# Fitting an antibody to a DUF1573 surface

On the DUF1573 domain-containing protein from Bacteroidota, several strands and their neighboring loops form a surface rich in serine, threonine and alanine, dotted with larger hydrophobic and positively charged side chains. Here we compare variants of an antibody Fv that covers this surface. All structures and binding changes are computational predictions, not laboratory observations.

Target: MKKILFFLLAVTFGFVAQAQNKAEIKFVTEEIDYGTIKQGADGLRVFEFKNTGKAPLVISGAASSCGCTVPSYPKDPIAPGATGKIEVKYDTQRVGAIAKTILVTSNATDTPSIALRIKGKVEANN

Starting design: VH: QVQLVQSGAEVKKPGASVKVSCKASGYTFTDYLIHWVRQAPGQGLEWVGWIQPKFGITFYAQKFRGRVTMTRDTSISTAYMELSRLRSDDTAVYYCARALRIFYYGTVLYWGRGTLVTVSS VL: QAVLTQPPSVSGAPGQRVTISCTGSSSDIADDSDFHWYQQLPGTAPKLLIYGNNKRPSGVPDRFSGSKSGTSASLAITGLQAEDEADYYCQSEEENVNRMVFGGGTQLTVL

Predicted complex (target, then binder):
Amino acid sequence: MKKILFFLLAVTFGFVAQAQNKAEIKFVTEEIDYGTIKQGADGLRVFEFKNTGKAPLVISGAASSCGCTVPSYPKDPIAPGATGKIEVKYDTQRVGAIAKTILVTSNATDTPSIALRIKGKVEANN
Amino acid sequence: QVQLVQSGAEVKKPGASVKVSCKASGYTFTDYLIHWVRQAPGQGLEWVGWIQPKFGITFYAQKFRGRVTMTRDTSISTAYMELSRLRSDDTAVYYCARALRIFYYGTVLYWGRGTLVTVSS
Amino acid sequence: QAVLTQPPSVSGAPGQRVTISCTGSSSDIADDSDFHWYQQLPGTAPKLLIYGNNKRPSGVPDRFSGSKSGTSASLAITGLQAEDEADYYCQSEEENVNRMVFGGGTQLTVL
Repeated sequence: MKKILFFLLAVTFGFVAQAQNKAEIKFVTEEIDYGTIKQGADGLRVFEFKNTGKAPLVISGAASSCGCTVPSYPKDPIAPGATGKIEVKYDTQRVGAIAKTILVTSNATDTPSIALRIKGKVEANN
Repeated sequence: QVQLVQSGAEVKKPGASVKVSCKASGYTFTDYLIHWVRQAPGQGLEWVGWIQPKFGITFYAQKFRGRVTMTRDTSISTAYMELSRLRSDDTAVYYCARALRIFYYGTVLYWGRGTLVTVSS
Repeated sequence: QAVLTQPPSVSGAPGQRVTISCTGSSSDIADDSDFHWYQQLPGTAPKLLIYGNNKRPSGVPDRFSGSKSGTSASLAITGLQAEDEADYYCQSEEENVNRMVFGGGTQLTVL
């Protein structure tokens, strides 16, 4: 009788293929048209979004190319499935075309950088 | 007081790569974009791109796409620009510069002293 | 490709006023773009002189002023001084591609 002690070390490679929980961001719209508005009209517009991922979404910034366009964003993490807002205030005292980009950056895996657009025209009061 | 201290001058052959560093101090490194701007001898300023240090998000000028890589190490408050497949017309002073305001890509306020990169055969 | 056009050189005597123009193409520079100006003394890094068309950073004297009309901008320097002899660059942005655009530069000579 040969005692063969085969320890079959079943190296179960840990089956935990950790699908990394990812933050994802989805906007309702990525463009807002002011249309044609009068000088001094309300310049506030809101870009609504949802965290469509499974990890908390952290917005790192909302940046514009000029002081004429003032973005704001939530500073706190947005839970999975929760919604948030990027508020944008355009200086409607500036007569002429509106053509601005707001760059939103986050920890979202697939879209860490999203360009939001505003367009339209401001007409002089007279 | 905000400072941007850049790595020293480099001499490279065509086809090589160069990596320039920019160490920031006097502010919260992750709050501001870092731009890279170059200036060939006797020439004007040319924008290369920017990096958002918090998450390492980059935008490059079209001319440099595929040849430039911008990175950072937030543990030592340092930004890097690497340019590959160097040509003689890449000879320039390379500046890093910090954005005027938090999360602002429109202009820059503080500049490094520049890093001369010479590409010659 | 956006282009900002500046005169290659300007000159003035001490105490005089000079202006430096910066003209953008209306197809490349949006009507609502801002203009910025940098001073570069020989052998040094550029220095922000004017931002947001007409604002001065701390430490920039009020004899430097900026203005904008449409897609064009102007830098004015009054009471010209010898230390103003430098290169001057306008800068704006090209919307939709989120990049900075520099003018070709203007060499100011103080006579």

Binder residues carry a VH or VL prefix, and target residues have none. Numbering is sequential along each chain. Each design is built on, and compared with, the current lead.

## The heavy-chain loops

Problem: What does VH Y105M, in CDR-H3, do to the starting design?

Solution: It comes out far ahead in the prediction and becomes the current lead. Methionine keeps tyrosine's contacts with A63, S64, S65 and L103, while a hydrogen bond to the T101 backbone gives way to a backbone-to-backbone bond with S64. The flexible side chain may let the main chains settle together.

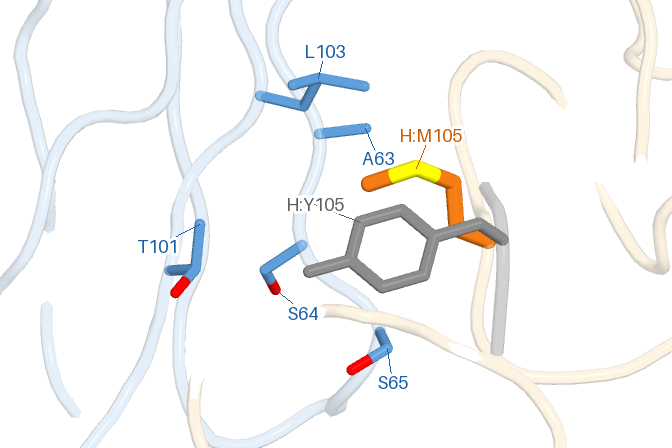
VH Y105M near A63, S64, S65, T101 and L103, with the old side chain gray, the new one orange and target residues blue. Here and below, any dashes link polar atoms that lie close in one sampled model; only those that persist from model to model count as bonds in the text.

Problem: How does VH F55H with VH G106E fare?

Solution: The pair is expected to hurt greatly and is dropped. In the lead, VH F55 of CDR-H2 rests against V58, S60, S106 and N107, and VH G106 grazes S64 and S65. The variant cannot be placed reliably, so its contacts offer no explanation.

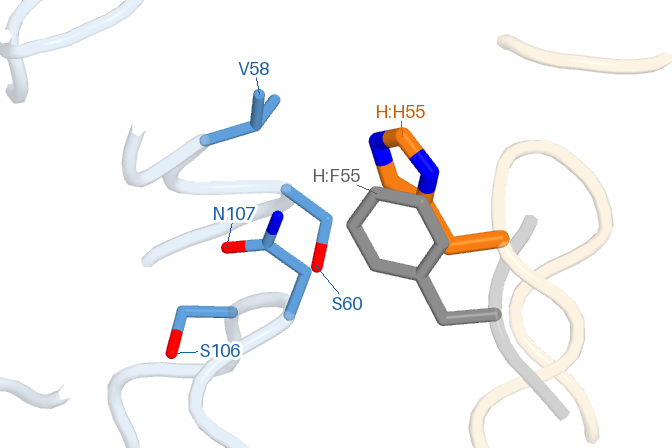
VH F55H with V58, S60, S106 and N107.

## Around target S65 and T105

Problem: What about VL E93Y, in CDR-L3?

Solution: This swap is expected to help and is kept. Tyrosine stays against S65 but gives up a salt bridge to K100. Meanwhile, VL D32 gains contact with A97 and backbone hydrogen bonds to R94 and K100, so the benefit may be indirect.

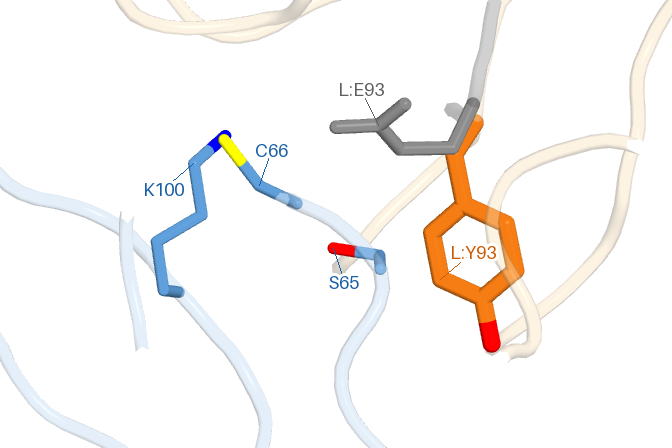
VL E93Y beside S65, C66 and K100.

Problem: Does moving a side-chain branch with VH I57L matter?

Solution: It comes out behind in the prediction, so isoleucine stays. Leucine still touches T105 from CDR-H2 and also reaches P112, which leaves the setback unexplained.

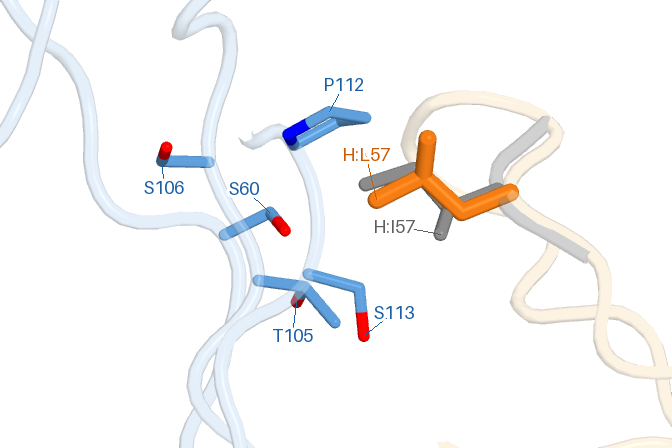
VH I57L near T105 and P112.

Problem: What happens when two aromatics become acids, VH F55D and VH Y104E?

Solution: The design comes out ahead in the prediction and takes the lead. VH D55 trades broad ring packing for a hydrogen bond to S60, plausibly a good match for that hydroxyl. VH E104 keeps C66 but loses S65, while VH F103 gains contact with G67, V70 and P71. Neither swap can be credited alone.

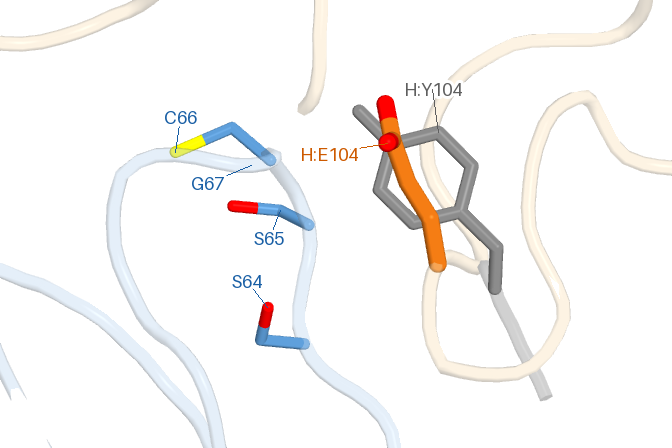
VH Y104E beside S64, S65, C66 and G67.

Problem: How does CDR-L3 respond to VL Y93R with VL E95I?

Solution: The pair falls far behind in the prediction and is set aside. VL R93 adds a hydrogen bond to S65. However, VL E95 bonds to S65 and T101 and forms a salt bridge with K100, whereas isoleucine finds no lasting partner. Losing that network is a likely cause, though the swaps are not separated.

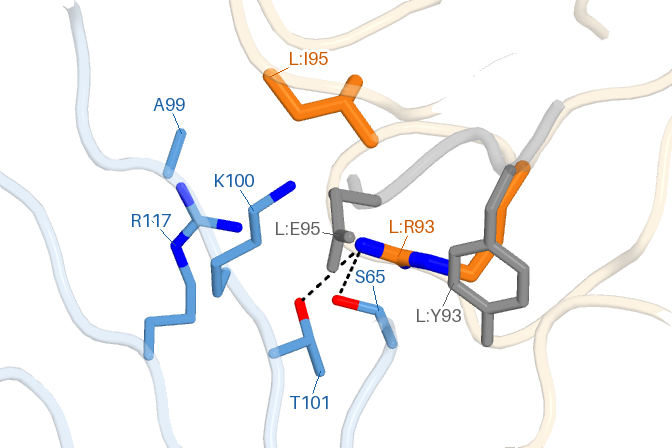
VL E95I and VL Y93R near S65, K100 and T101.

Problem: What does adding a side chain with VH G106N do?

Solution: It is expected to hurt, so glycine remains. Asparagine hydrogen-bonds to the S65 backbone, where glycine only brushes the target loop. Glycine's small size or backbone freedom may be worth more than that bond.

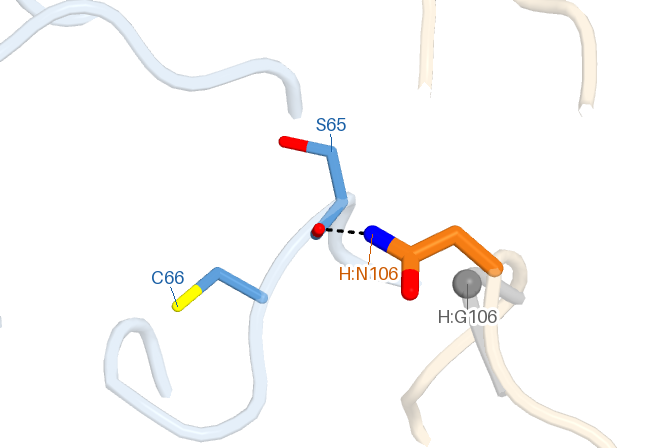
VH G106N beside S65 and C66.

Problem: And VH D55P, back in CDR-H2?

Solution: It comes out behind in the prediction and is not kept. Proline still touches S60 but cannot hydrogen-bond through its side chain. The missing bond or a stiffer loop could be responsible.

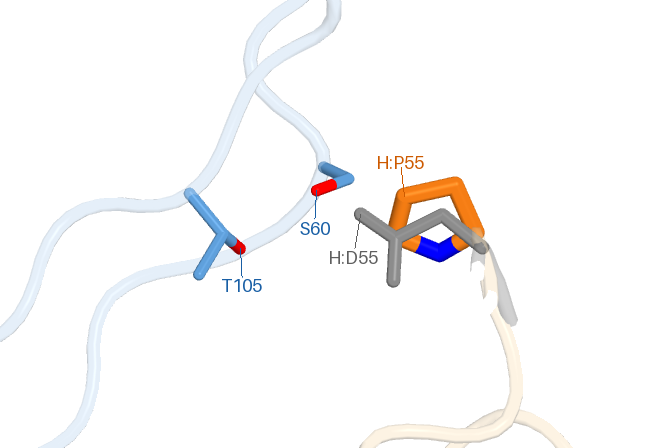
VH D55P near S60 and T105.

## CDR-H3 and CDR-L3

Problem: What comes of pairing VH F103G with VL N98L?

Solution: The pair is expected to help and joins the current lead. VH G103 keeps its backbone bond with S64 but sheds the ring's contacts with G67, V70 and P71. VL L98 settles against T101, which asparagine only skims. Leucine may suit threonine's methyl group, but either swap could supply the gain.

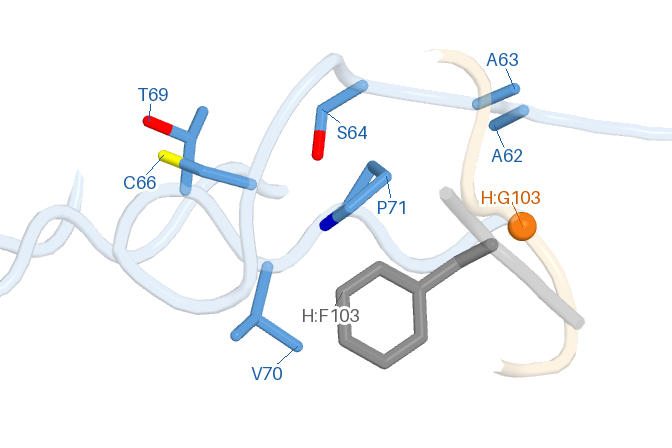
VH F103G near S64, V70 and P71.

Problem: How does an acid near R117, VL N96E, fare?

Solution: The prediction is about level, and the lead stands. Glutamate turns a glancing contact with R117 into a salt bridge and a backbone hydrogen bond. The cost of pulling water away from the charges may offset their attraction.

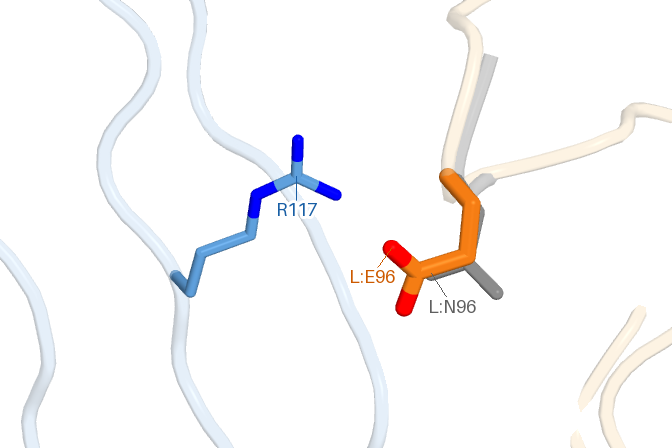
VL N96E beside R117.

Problem: What does reversing a charge with VL E95R do?

Solution: It is expected to hurt badly, so glutamate stays. Hydrogen bonds to S65, T101 and R117 disappear, leaving arginine resting on A99. Repulsion from K100 and R117 probably compounds the loss.

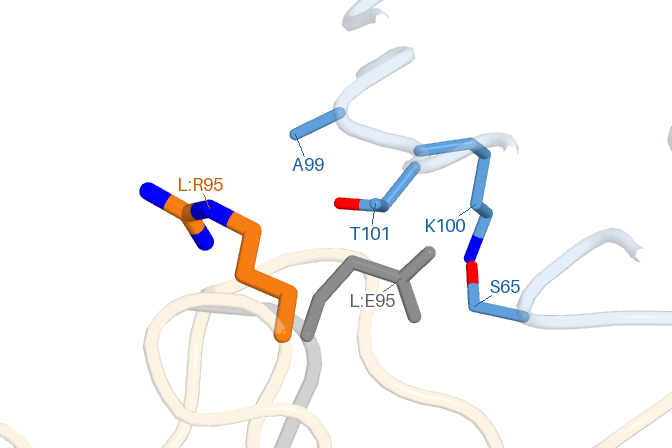
VL E95R near S65, A99, K100 and T101.

Problem: What about VL S33T with VL L98I?

Solution: Little change is predicted, and neither is kept. VL T33, in CDR-L1, grazes K100 just as serine does. VL I98 meets T101 as leucine does, suggesting either hydrophobic shape fits.

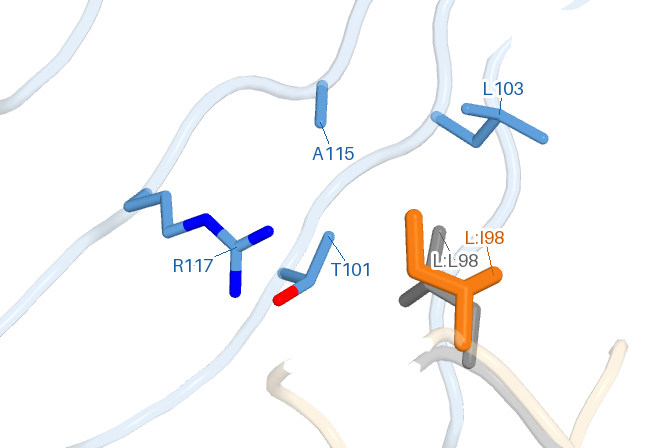
VL L98I near T101, L103, A115 and R117.

## Along the target's K100 strand and S64 loop

Problem: How does VH I57K with VL E95D compare?

Solution: It roughly ties in the prediction, leaving the lead unchanged. Lysine retains T105 and P112 and adds a hydrogen bond to the S106 backbone. Aspartate preserves the bonds to S65 and T101 and forms a salt bridge with K100, so the shorter acid seems adequate.

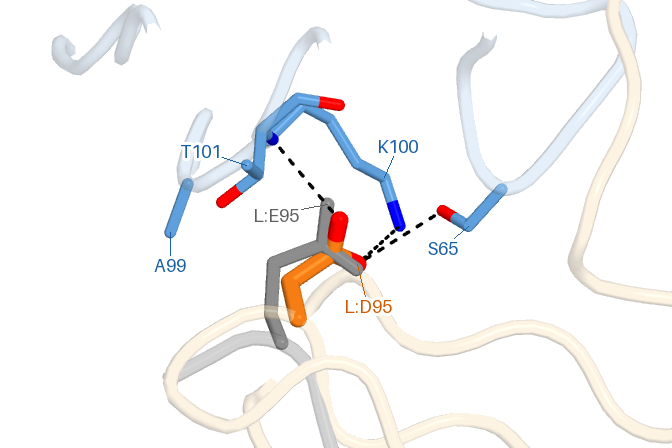
VL E95D beside S65, A99, K100 and T101.

Problem: What if VL E95D comes with VH G103N instead?

Solution: The design is expected to perform much like the lead, which stays. VH N103 adds contact with A62 and keeps the S64 backbone bond, while the aspartate again engages S65, K100 and T101.

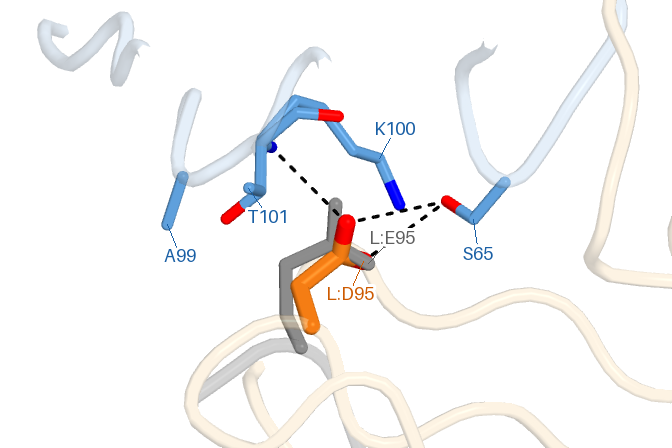
VL E95D with S65, K100 and T101.

Problem: And VL E95D with VH G103L?

Solution: The prediction is again about even, so neither carries forward. Leucine lies along G61, A62 and A63, and the aspartate holds its main partners, though VH Q52 loses its bond to S60. The S64 backbone bond persists, apparently indifferent to this side chain.

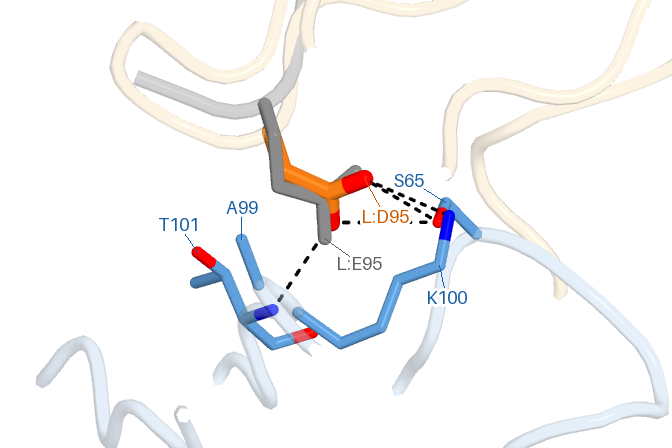
VL E95D near S65, A99, K100 and T101.

Problem: What happens with the adjacent swaps VH M105T and VH G106L?

Solution: They come out far behind in the prediction and are discarded. Threonine touches C66 in place of methionine's A63, S64 and L103, and leucine makes no stable contact. Both CDR-H3 backbone bonds to S64 vanish, suggesting that one or both swaps displace the loop.

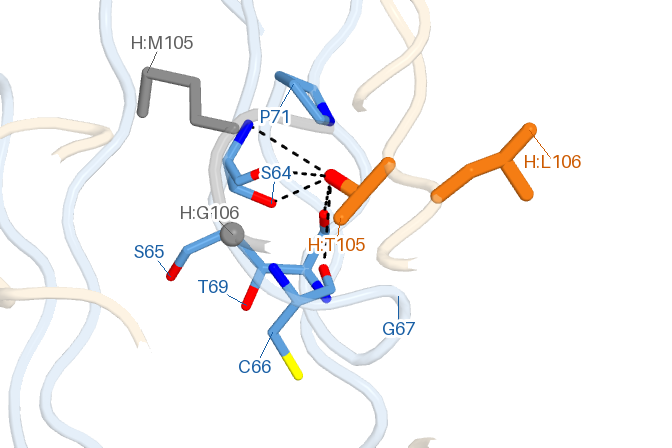
VH M105T and VH G106L near S64, S65 and C66, with the old binder overlaid on the new pose.

Problem: What does trimming CDR-H2 with VH I57A do?

Solution: It is expected to make little difference, and the lead holds. Alanine loses P112 and scarcely reaches T105, so that packing may contribute little.

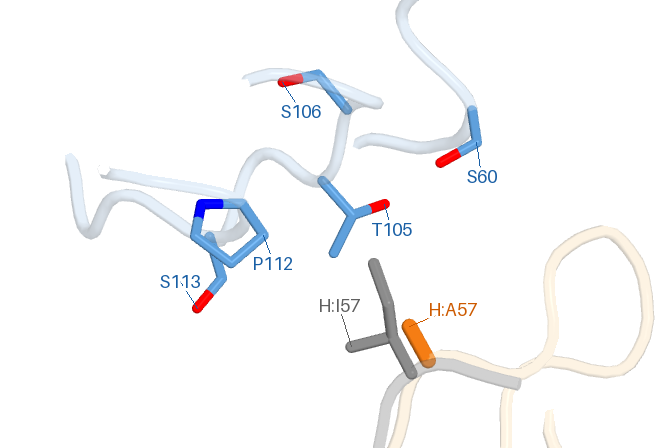
VH I57A near T105 and P112.

## What this surface wants

The best design overall combines VH F55D, VH F103G, VH Y104E, VH Y105M, VL E93Y and VL N98L. It comes out far ahead of the start in the prediction, with a confidently modelled interface.

Final design: VH: QVQLVQSGAEVKKPGASVKVSCKASGYTFTDYLIHWVRQAPGQGLEWVGWIQPKDGITFYAQKFRGRVTMTRDTSISTAYMELSRLRSDDTAVYYCARALRIGEMGTVLYWGRGTLVTVSS VL: QAVLTQPPSVSGAPGQRVTISCTGSSSDIADDSDFHWYQQLPGTAPKLLIYGNNKRPSGVPDRFSGSKSGTSASLAITGLQAEDEADYYCQSYEENVLRMVFGGGTQLTVL

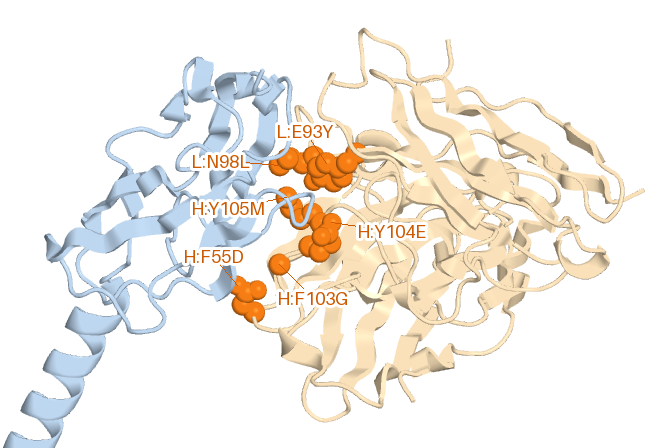
The final complex, with the target pale blue, the binder pale orange and side chains that differ from the start as orange spheres.

The predictions favor a CDR-H3 that pairs its backbone with S64 through VH positions 103 and 105. VH 105 does best with flexible, hydrophobic methionine against A63 and L103, and VH 106 with glycine. VH 103 appears to accept varied side chains.

On the light chain, they favor an acid at VL 95, facing S65, K100 and T101, and tyrosine at VL 93 against S65. Leucine or isoleucine at VL 98 covers T101. VL D32 and VL D34 form salt bridges with K100 and R94 respectively, though neither is varied here.

In CDR-H2, the favored design offers S60 a hydrogen-bond acceptor at VH 55, while the unchanged VH W50 lies against L103.

The predictions argue against arginine or a hydrophobic residue at VL 95, added bulk at VH 106, proline at VH 55 and leucine at VH 57. Extra contacts alone do not ensure a predicted gain, and preserving the S64 backbone pairing and the acidic network around K100 appears to matter more.